Antibody substitutions against a Campylobacter concisus Sel1 repeat protein

The target is a Sel1 repeat family protein from Campylobacter concisus, possibly a single domain of it. The site is mostly helical, with hydrophobic patches bordered by polar residues and loops.

Target sequence: MKKSILFLAFAVLSLSANWDENMQNCINKSDAKACESFTKKLSSECENKDKTSCFLYADMLGRGLGVEKDMVRSYEIFKSLCENGSSEACYELATNICKETA

Starting antibody Fv: VH: QVQLVQSGAEVKKPGASVKVSCKASGYFGGIRTLNWVRQAPGQGLEWMGWIIPFLGPTNYAQKVQGRVTMTADTSTSTAYMDLRSLRSDDTAVYYCARNDGVIDGKLVPAMDVWGQGTTVTVSS VL: DIVMTQTPLSLSVTPGQPASISCKSSQSLLDDNGNTFLYWYLQKPGQPPQLLIYEASNRFSGVPDRFSGSGSGTDFTLKISRVEAEDVGIYYCMQSEDDPYTFGQGTKVEIK

All structures are computed, and every effect on binding is a judgment drawn from a prediction model's rating of the interface, with nothing measured. Antibody residues carry H: or L: for the heavy or light chain and are numbered sequentially along each chain, not by an antibody scheme. Residues without a prefix belong to the target.

What does H:p.Gly30Ile + H:p.Val102Ile + H:p.Gly105Leu do to the starting design, where H:Gly30 in CDR-H1 grazes Phe55, Leu56 and Asp59, and in CDR-H3 H:Val102 rests on Arg63 and Leu65 while H:Gly105 skims Gly64 to Gly66? Computed binding goes down. H:Ile30 reaches Phe55, Asp59 and Phe78, but H:Ile102 loses Leu65, and H:Ile31 loses Phe38, Leu56 and its backbone hydrogen bond to Asp59. Added bulk may unseat CDR-H1, though no substitution can be singled out.

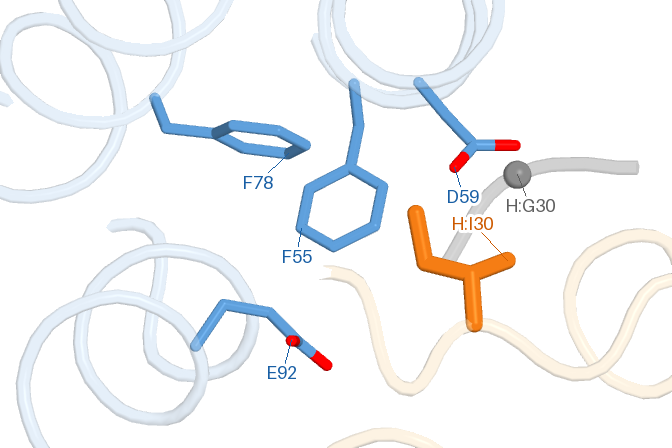
H:p.Gly30Ile near Phe55, Asp59 and Phe78, with the old binder laid onto the new pose, the old side chain gray, the new one orange and target residues blue. Here and below, any dashes link polar atoms that lie close in one sampled model; the text follows the consensus of the predictions, so the two can differ.

How does H:p.Gly30Asn fare alone, at that same light contact with Phe55, Leu56 and Asp59? It is predicted to impair binding. The asparagine hydrogen-bonds to Asp59, but H:Arg32 loses its salt bridge there, suggesting that the two compete for the carboxylate.

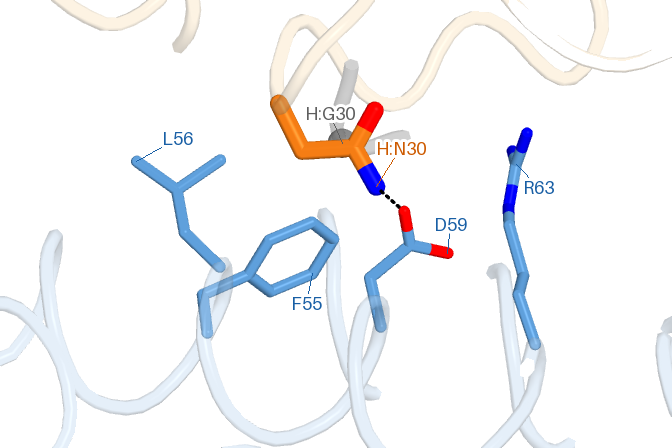
H:p.Gly30Asn with Phe55, Leu56, Asp59 and Arg63.

What follows from H:p.Gly30Tyr + H:p.Arg32Asp + H:p.Leu55Tyr, given that H:Arg32 pairs with Asp59 and Glu92 near the like-charged Arg63, and H:Leu55 in CDR-H2 lies against Trp19 and Met23? The design is inferior by the score. Both tyrosines reach Leu56, while H:Ile31 again loses Phe38, Leu56 and Asp59. H:Asp32 makes no lasting contact, as might be expected of an acid facing acidic partners.

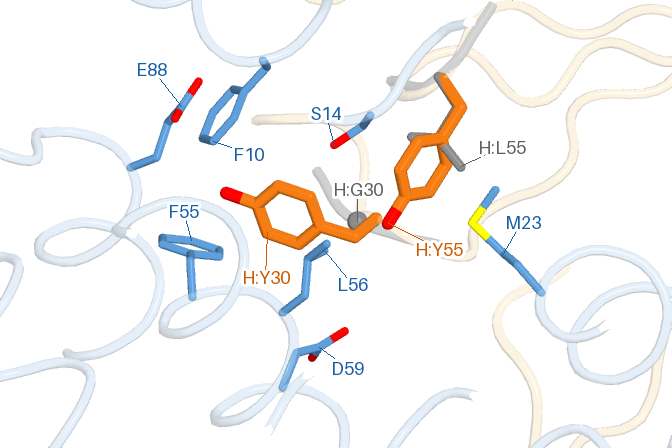
H:p.Leu55Tyr and H:p.Gly30Tyr near Met23, Phe55, Leu56 and Asp59, with the old binder laid onto the new pose.

What happens with H:p.Gly105His, where glycine only skims Gly64 to Gly66? Predicted affinity is about the same. Histidine merely brushes that loop and Val67, so the position appears peripheral.

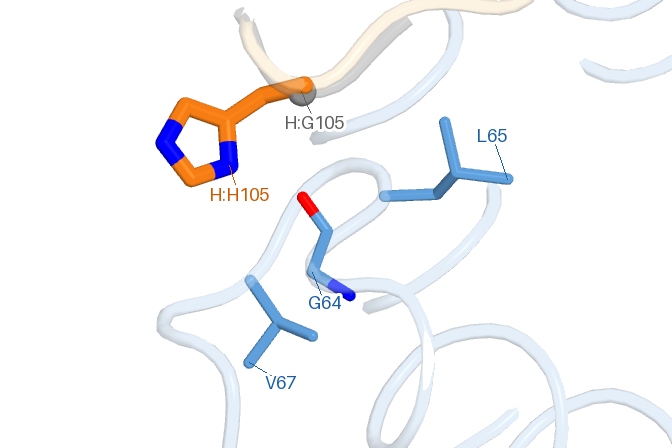
H:p.Gly105His beside Gly64, Leu65 and Val67.

How does H:p.Phe54Asn + H:p.Leu55Val + H:p.Gly105Tyr compare, when H:Phe54 in CDR-H2 covers Phe55, Leu56 and Glu88, and H:Leu55 meets Trp19 and Met23? Computed binding holds roughly level. H:Asn54 and H:Tyr105 make only faint contact, and H:Val55 sits on Met23 and Leu56. Gains elsewhere, including a hydrogen bond from H:Thr33 to Asn28, may offset the lost aromatic packing.

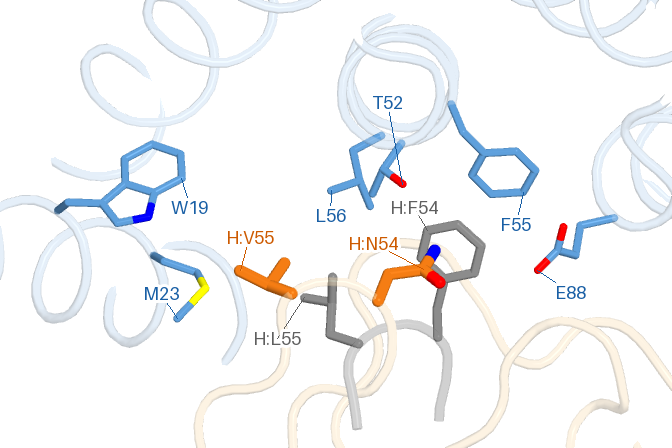
H:p.Phe54Asn and H:p.Leu55Val with Trp19, Met23, Phe55, Leu56 and Glu88.

What comes of H:p.Phe54Tyr + H:p.Pro57Gln + H:p.Asp100Gln, which changes that same phenylalanine, a CDR-H2 proline with no stable contact, and a CDR-H3 aspartate paired with Arg63? The modelled interaction gets stronger, and this becomes the running best. H:Tyr54 keeps the ring's partners, H:Gln57 settles against Trp19, and H:Gln100 hardly meets Arg63. The wider CDR-H2 footprint may help, and the salt bridge seems dispensable in this combination.

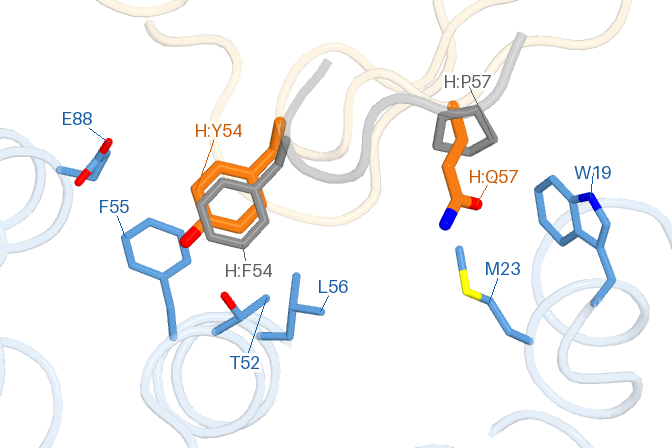
H:p.Phe54Tyr and H:p.Pro57Gln with Trp19, Met23, Phe55, Leu56 and Glu88.

On this background, what does H:p.Gly30Ala do where glycine still grazes Phe55, Leu56 and Asp59? Predicted affinity is lower. Alanine presses against Phe55 and Asp59, and the salt bridge from H:Arg32 to Asp59 disappears, as it does with asparagine. Even a methyl group may interfere with that pairing.

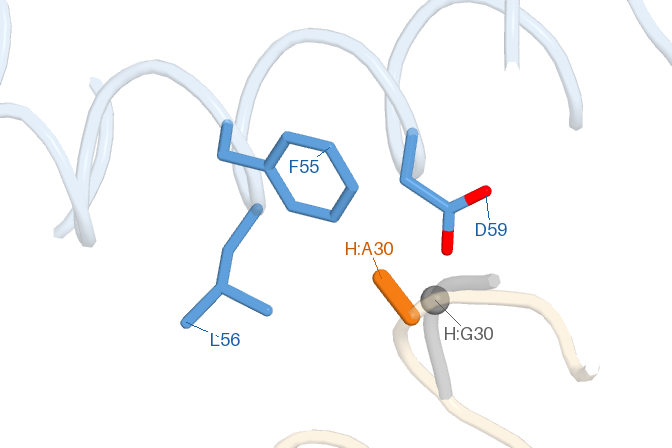
H:p.Gly30Ala with Phe55, Leu56 and Asp59.

What is the effect of H:p.Ile52Gln, at a CDR-H2 position in slight contact with Met23 and Ile27? The score scarcely moves, and isoleucine stays. Glutamine hydrogen-bonds to Gln24, but an exposed bond may gain little over bonding to water.

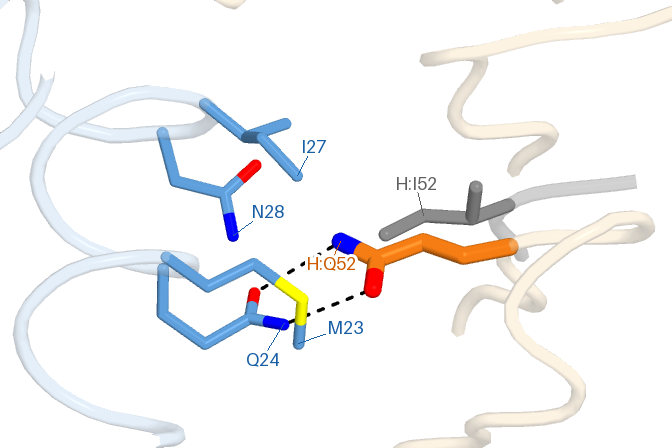
H:p.Ile52Gln with Met23, Gln24, Ile27 and Asn28.

What happens when H:p.Gln57Pro restores proline in place of the glutamine lying on Trp19? The reversal is predicted to impair binding, so glutamine contributes to the running best. Proline also reaches Trp19, leaving that contact no explanation. H:Arg32 loses its bridge to Asp59, perhaps through an indirect effect of the stiffer loop.

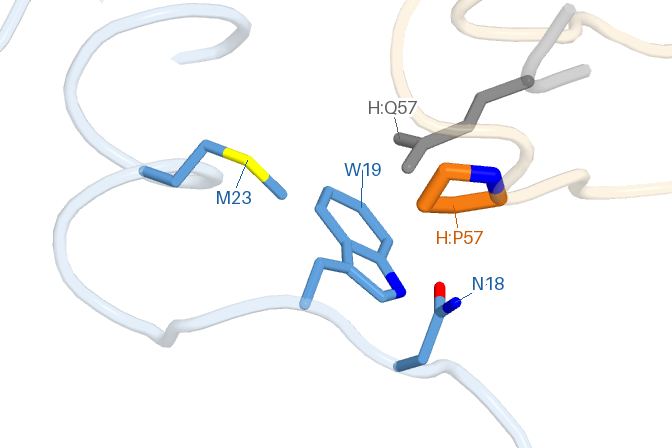
H:p.Gln57Pro with Asn18, Trp19 and Met23.

How does H:p.Gly30Ala + H:p.Arg32Tyr + H:p.Pro109Ala fare, with H:Gly30 grazing Phe55 and Asp59, H:Arg32 bridging to Asp59 while lying against Arg63, and H:Pro109 in CDR-H3 brushing Ile27, Asn28 and Ser30? It is superior by the score and becomes the running best. The pose shifts. H:Ala30 meets Phe55 and bonds to Asp59 through its backbone, H:Tyr32 only grazes Ile27 and Arg63, and H:Ala109 meets Asn28 and forms a backbone hydrogen bond to Ser30. Alanine 30 may fit once there is no arginine pairing to disturb, and charge repulsion at Arg63 is plausibly relieved, but the contributions cannot be separated.

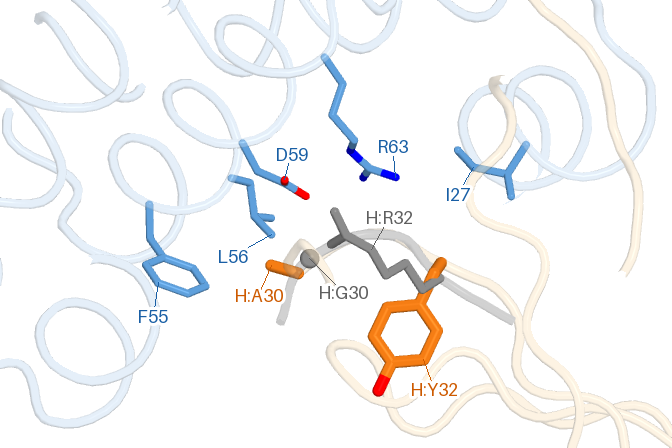
H:p.Gly30Ala and H:p.Arg32Tyr with Ile27, Phe55, Leu56, Asp59 and Arg63.

What does L:p.Tyr101Arg do in CDR-L3, where tyrosine lightly touches Asn28? Computed binding goes down. Arginine hydrogen-bonds to Asn28, but H:Thr33 stops packing there and H:Ile31 loses Met23 and Phe38. The new bond seems to come at the expense of the heavy chain's fit.

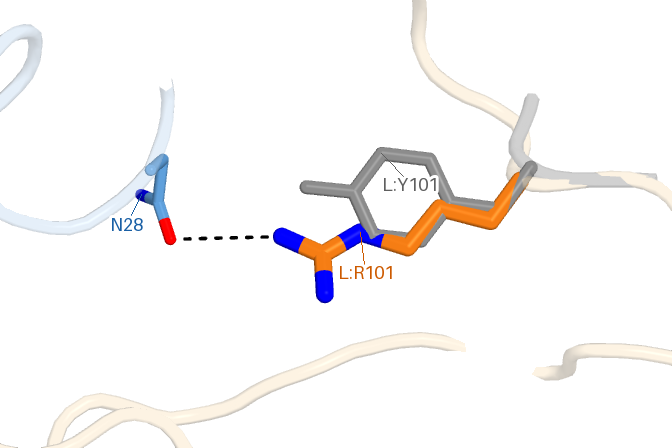
L:p.Tyr101Arg beside Asn28.

What results from H:p.Gly26Ser + H:p.Thr33His + L:p.Asn35Phe, given that H:Gly26 skims Tyr91 and Thr95, H:Thr33 bonds to Asn28, and L:Asn35 in CDR-L1 bonds to the backbone of Lys29 and Ser30? Predicted affinity is far lower. H:Ser26 hardly touches Thr95, and H:His33 keeps an Asn28 bond and reaches Ile27. L:Phe35 rests on Ser30, its ring unable to replace the amide's bonds, and H:Asn99 loses its bonds to Ile27 and Asn28. Disruption of this polar network is the likely cost.

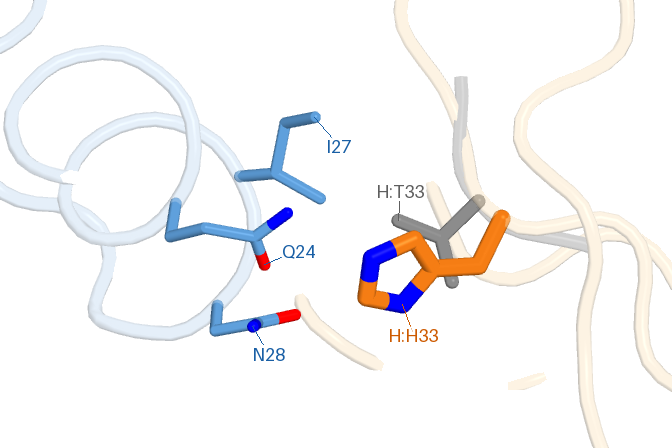
H:p.Thr33His with Gln24, Ile27 and Asn28.

How does H:p.Leu107Phe compare, where the CDR-H3 leucine nestles against Ser30, Asp31, Ala32 and Cys35? The modelled interaction gets weaker. The ring lies instead against Cys26, Ile27, Arg63 and Leu65, while H:Ile31 loses Met23 and Phe38. It is probably too large for the leucine's niche.

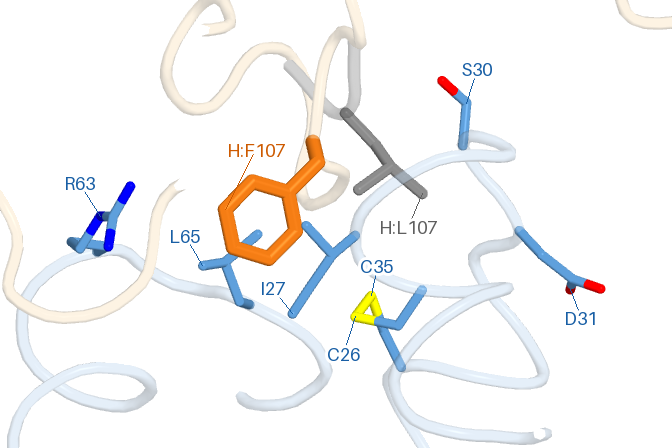
H:p.Leu107Phe with Cys26, Ile27, Ser30, Cys35, Arg63 and Leu65.

What about H:p.Tyr32Phe + H:p.Thr33Asp + H:p.Leu107Tyr, replacing the tyrosine that grazes Ile27 and Arg63, the threonine bonded to Asn28, and that same leucine? Computed binding goes down sharply. H:Phe32 stays marginal, H:Asp33 loses the Asn28 bond, and H:Tyr107 leaves the niche for Leu65, with a backbone bond to Ser30. A poorly fitting ring and a charge without a partner may compound each other.

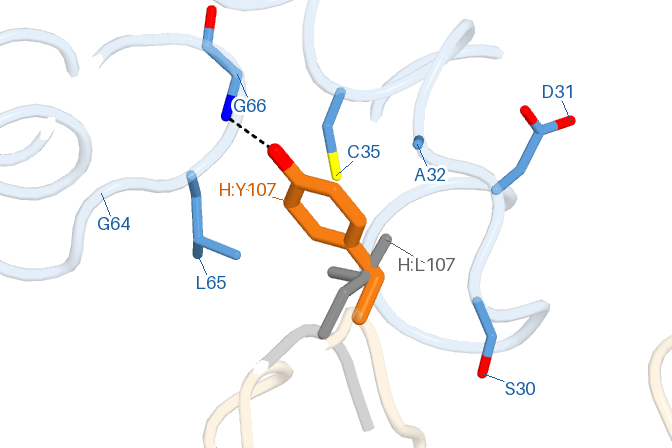
H:p.Leu107Tyr with Ser30, Asp31, Ala32, Cys35 and Leu65.

What does H:p.Gly26Trp + H:p.Tyr54His + H:p.Leu55Val do, when H:Gly26 skims Tyr91 and Thr95, H:Tyr54 covers Thr52, Phe55 and Leu56, and H:Leu55 now only brushes Trp19 and Met23? The modelled interaction is essentially unchanged, so the running best stands. H:Trp26 lies on Thr95, H:His54 keeps Phe55 and Leu56, and H:Val55 meets Trp19 and Met23. This packing may balance H:Tyr27 losing Asp59 and Thr95.

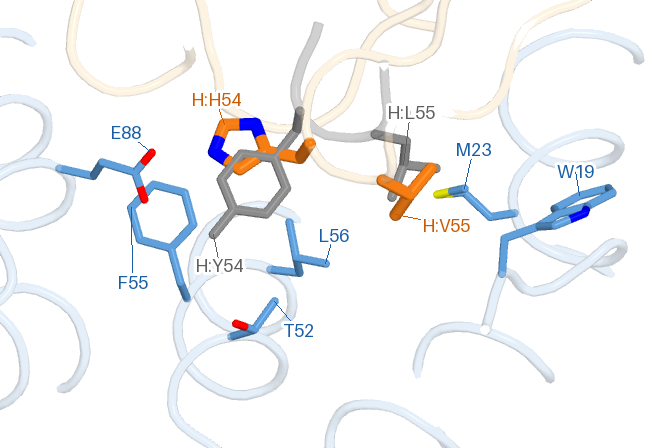
H:p.Tyr54His and H:p.Leu55Val with Trp19, Met23, Thr52, Phe55 and Leu56.

How does H:p.Ala30Pro + H:p.Ile31Leu + H:p.Tyr32Phe fare, where H:Ala30 meets Phe55, H:Ile31 sits among Met23, Ile27, Phe38, Leu56 and Met60, both bond through their backbone to Asp59, and H:Tyr32 grazes Ile27 and Arg63? It is inferior by the score. Both backbone bonds to Asp59 vanish, H:Leu31 loses Ile27, and H:Phe32 has no lasting contact. Proline lacks a backbone NH and leucine branches differently, so either could spoil the loop's fit.

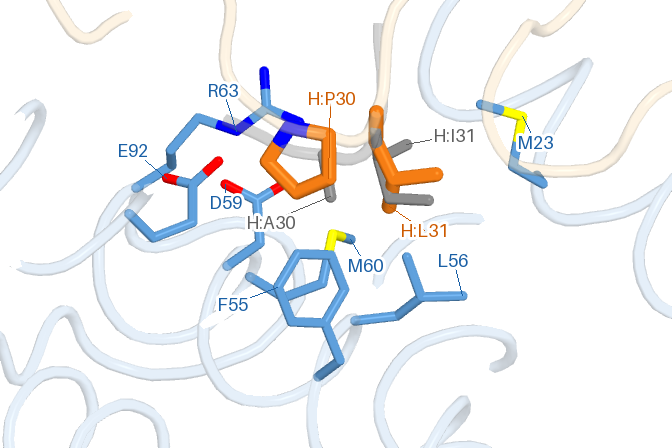
H:p.Ile31Leu and H:p.Ala30Pro with Met23, Phe55, Leu56, Asp59, Met60 and Arg63.

What does H:p.Ile52Gln do in the present pose, where isoleucine rests against Met23? It is predicted to improve binding and is kept. Glutamine also rests on Met23, so its own contacts do not explain the gain. H:Trp50 now reaches Met23 and H:Leu55 reaches Leu56, suggesting that CDR-H2 settles more favorably. The same substitution is neutral earlier, so its value appears to depend on its surroundings.

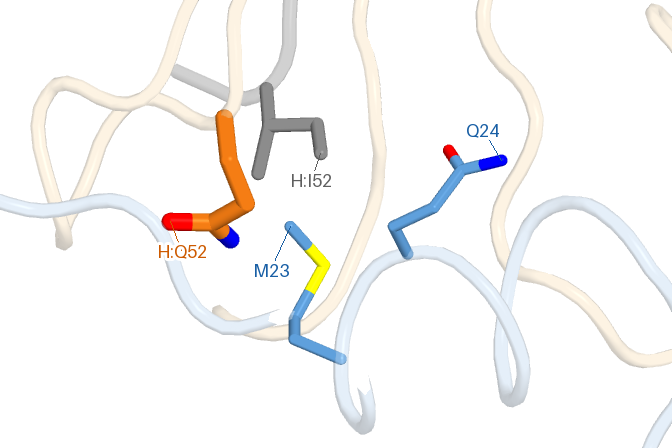
H:p.Ile52Gln with Met23 and Gln24.

That design is the overall best, with a confidently modelled interface and much higher predicted affinity than the start. It carries H:p.Gly30Ala + H:p.Arg32Tyr + H:p.Ile52Gln + H:p.Phe54Tyr + H:p.Pro57Gln + H:p.Asp100Gln + H:p.Pro109Ala.

Final sequence: VH: QVQLVQSGAEVKKPGASVKVSCKASGYFGAIYTLNWVRQAPGQGLEWMGWIQPYLGQTNYAQKVQGRVTMTADTSTSTAYMDLRSLRSDDTAVYYCARNQGVIDGKLVAAMDVWGQGTTVTVSS VL: DIVMTQTPLSLSVTPGQPASISCKSSQSLLDDNGNTFLYWYLQKPGQPPQLLIYEASNRFSGVPDRFSGSGSGTDFTLKISRVEAEDVGIYYCMQSEDDPYTFGQGTKVEIK

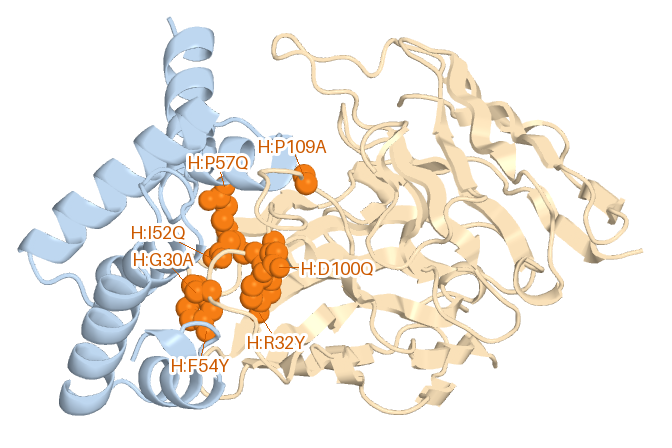
The whole final complex, with the target pale blue, the binder pale orange and side chains that differ from the start as orange spheres.

The predictions favor an interface anchored by H:Ile31 among Ile27, Phe38, Leu56 and Met60, with CDR-H1 backbone bonds to Asp59 and Arg63. They favor alanine at H:30 when accompanied by H:Tyr32 and H:Ala109, and a compact aliphatic H:Leu107 against Ser30 to Cys35. Small polar side chains at H:Thr33, H:Asn99 and L:Asn35 serve the stretch from Ile27 to Ser30. In CDR-H2, glutamines at H:52 and H:57 suit Met23 and Trp19, while H:54, H:55 and the peripheral H:105 appear more tolerant.

The predictions disfavor larger residues at H:30, aromatic rings at H:107, proline at H:57, arginine at L:101, and combinations that break the bonds around Asn28. New contacts tend not to pay when they pull H:Ile31 away from Phe38.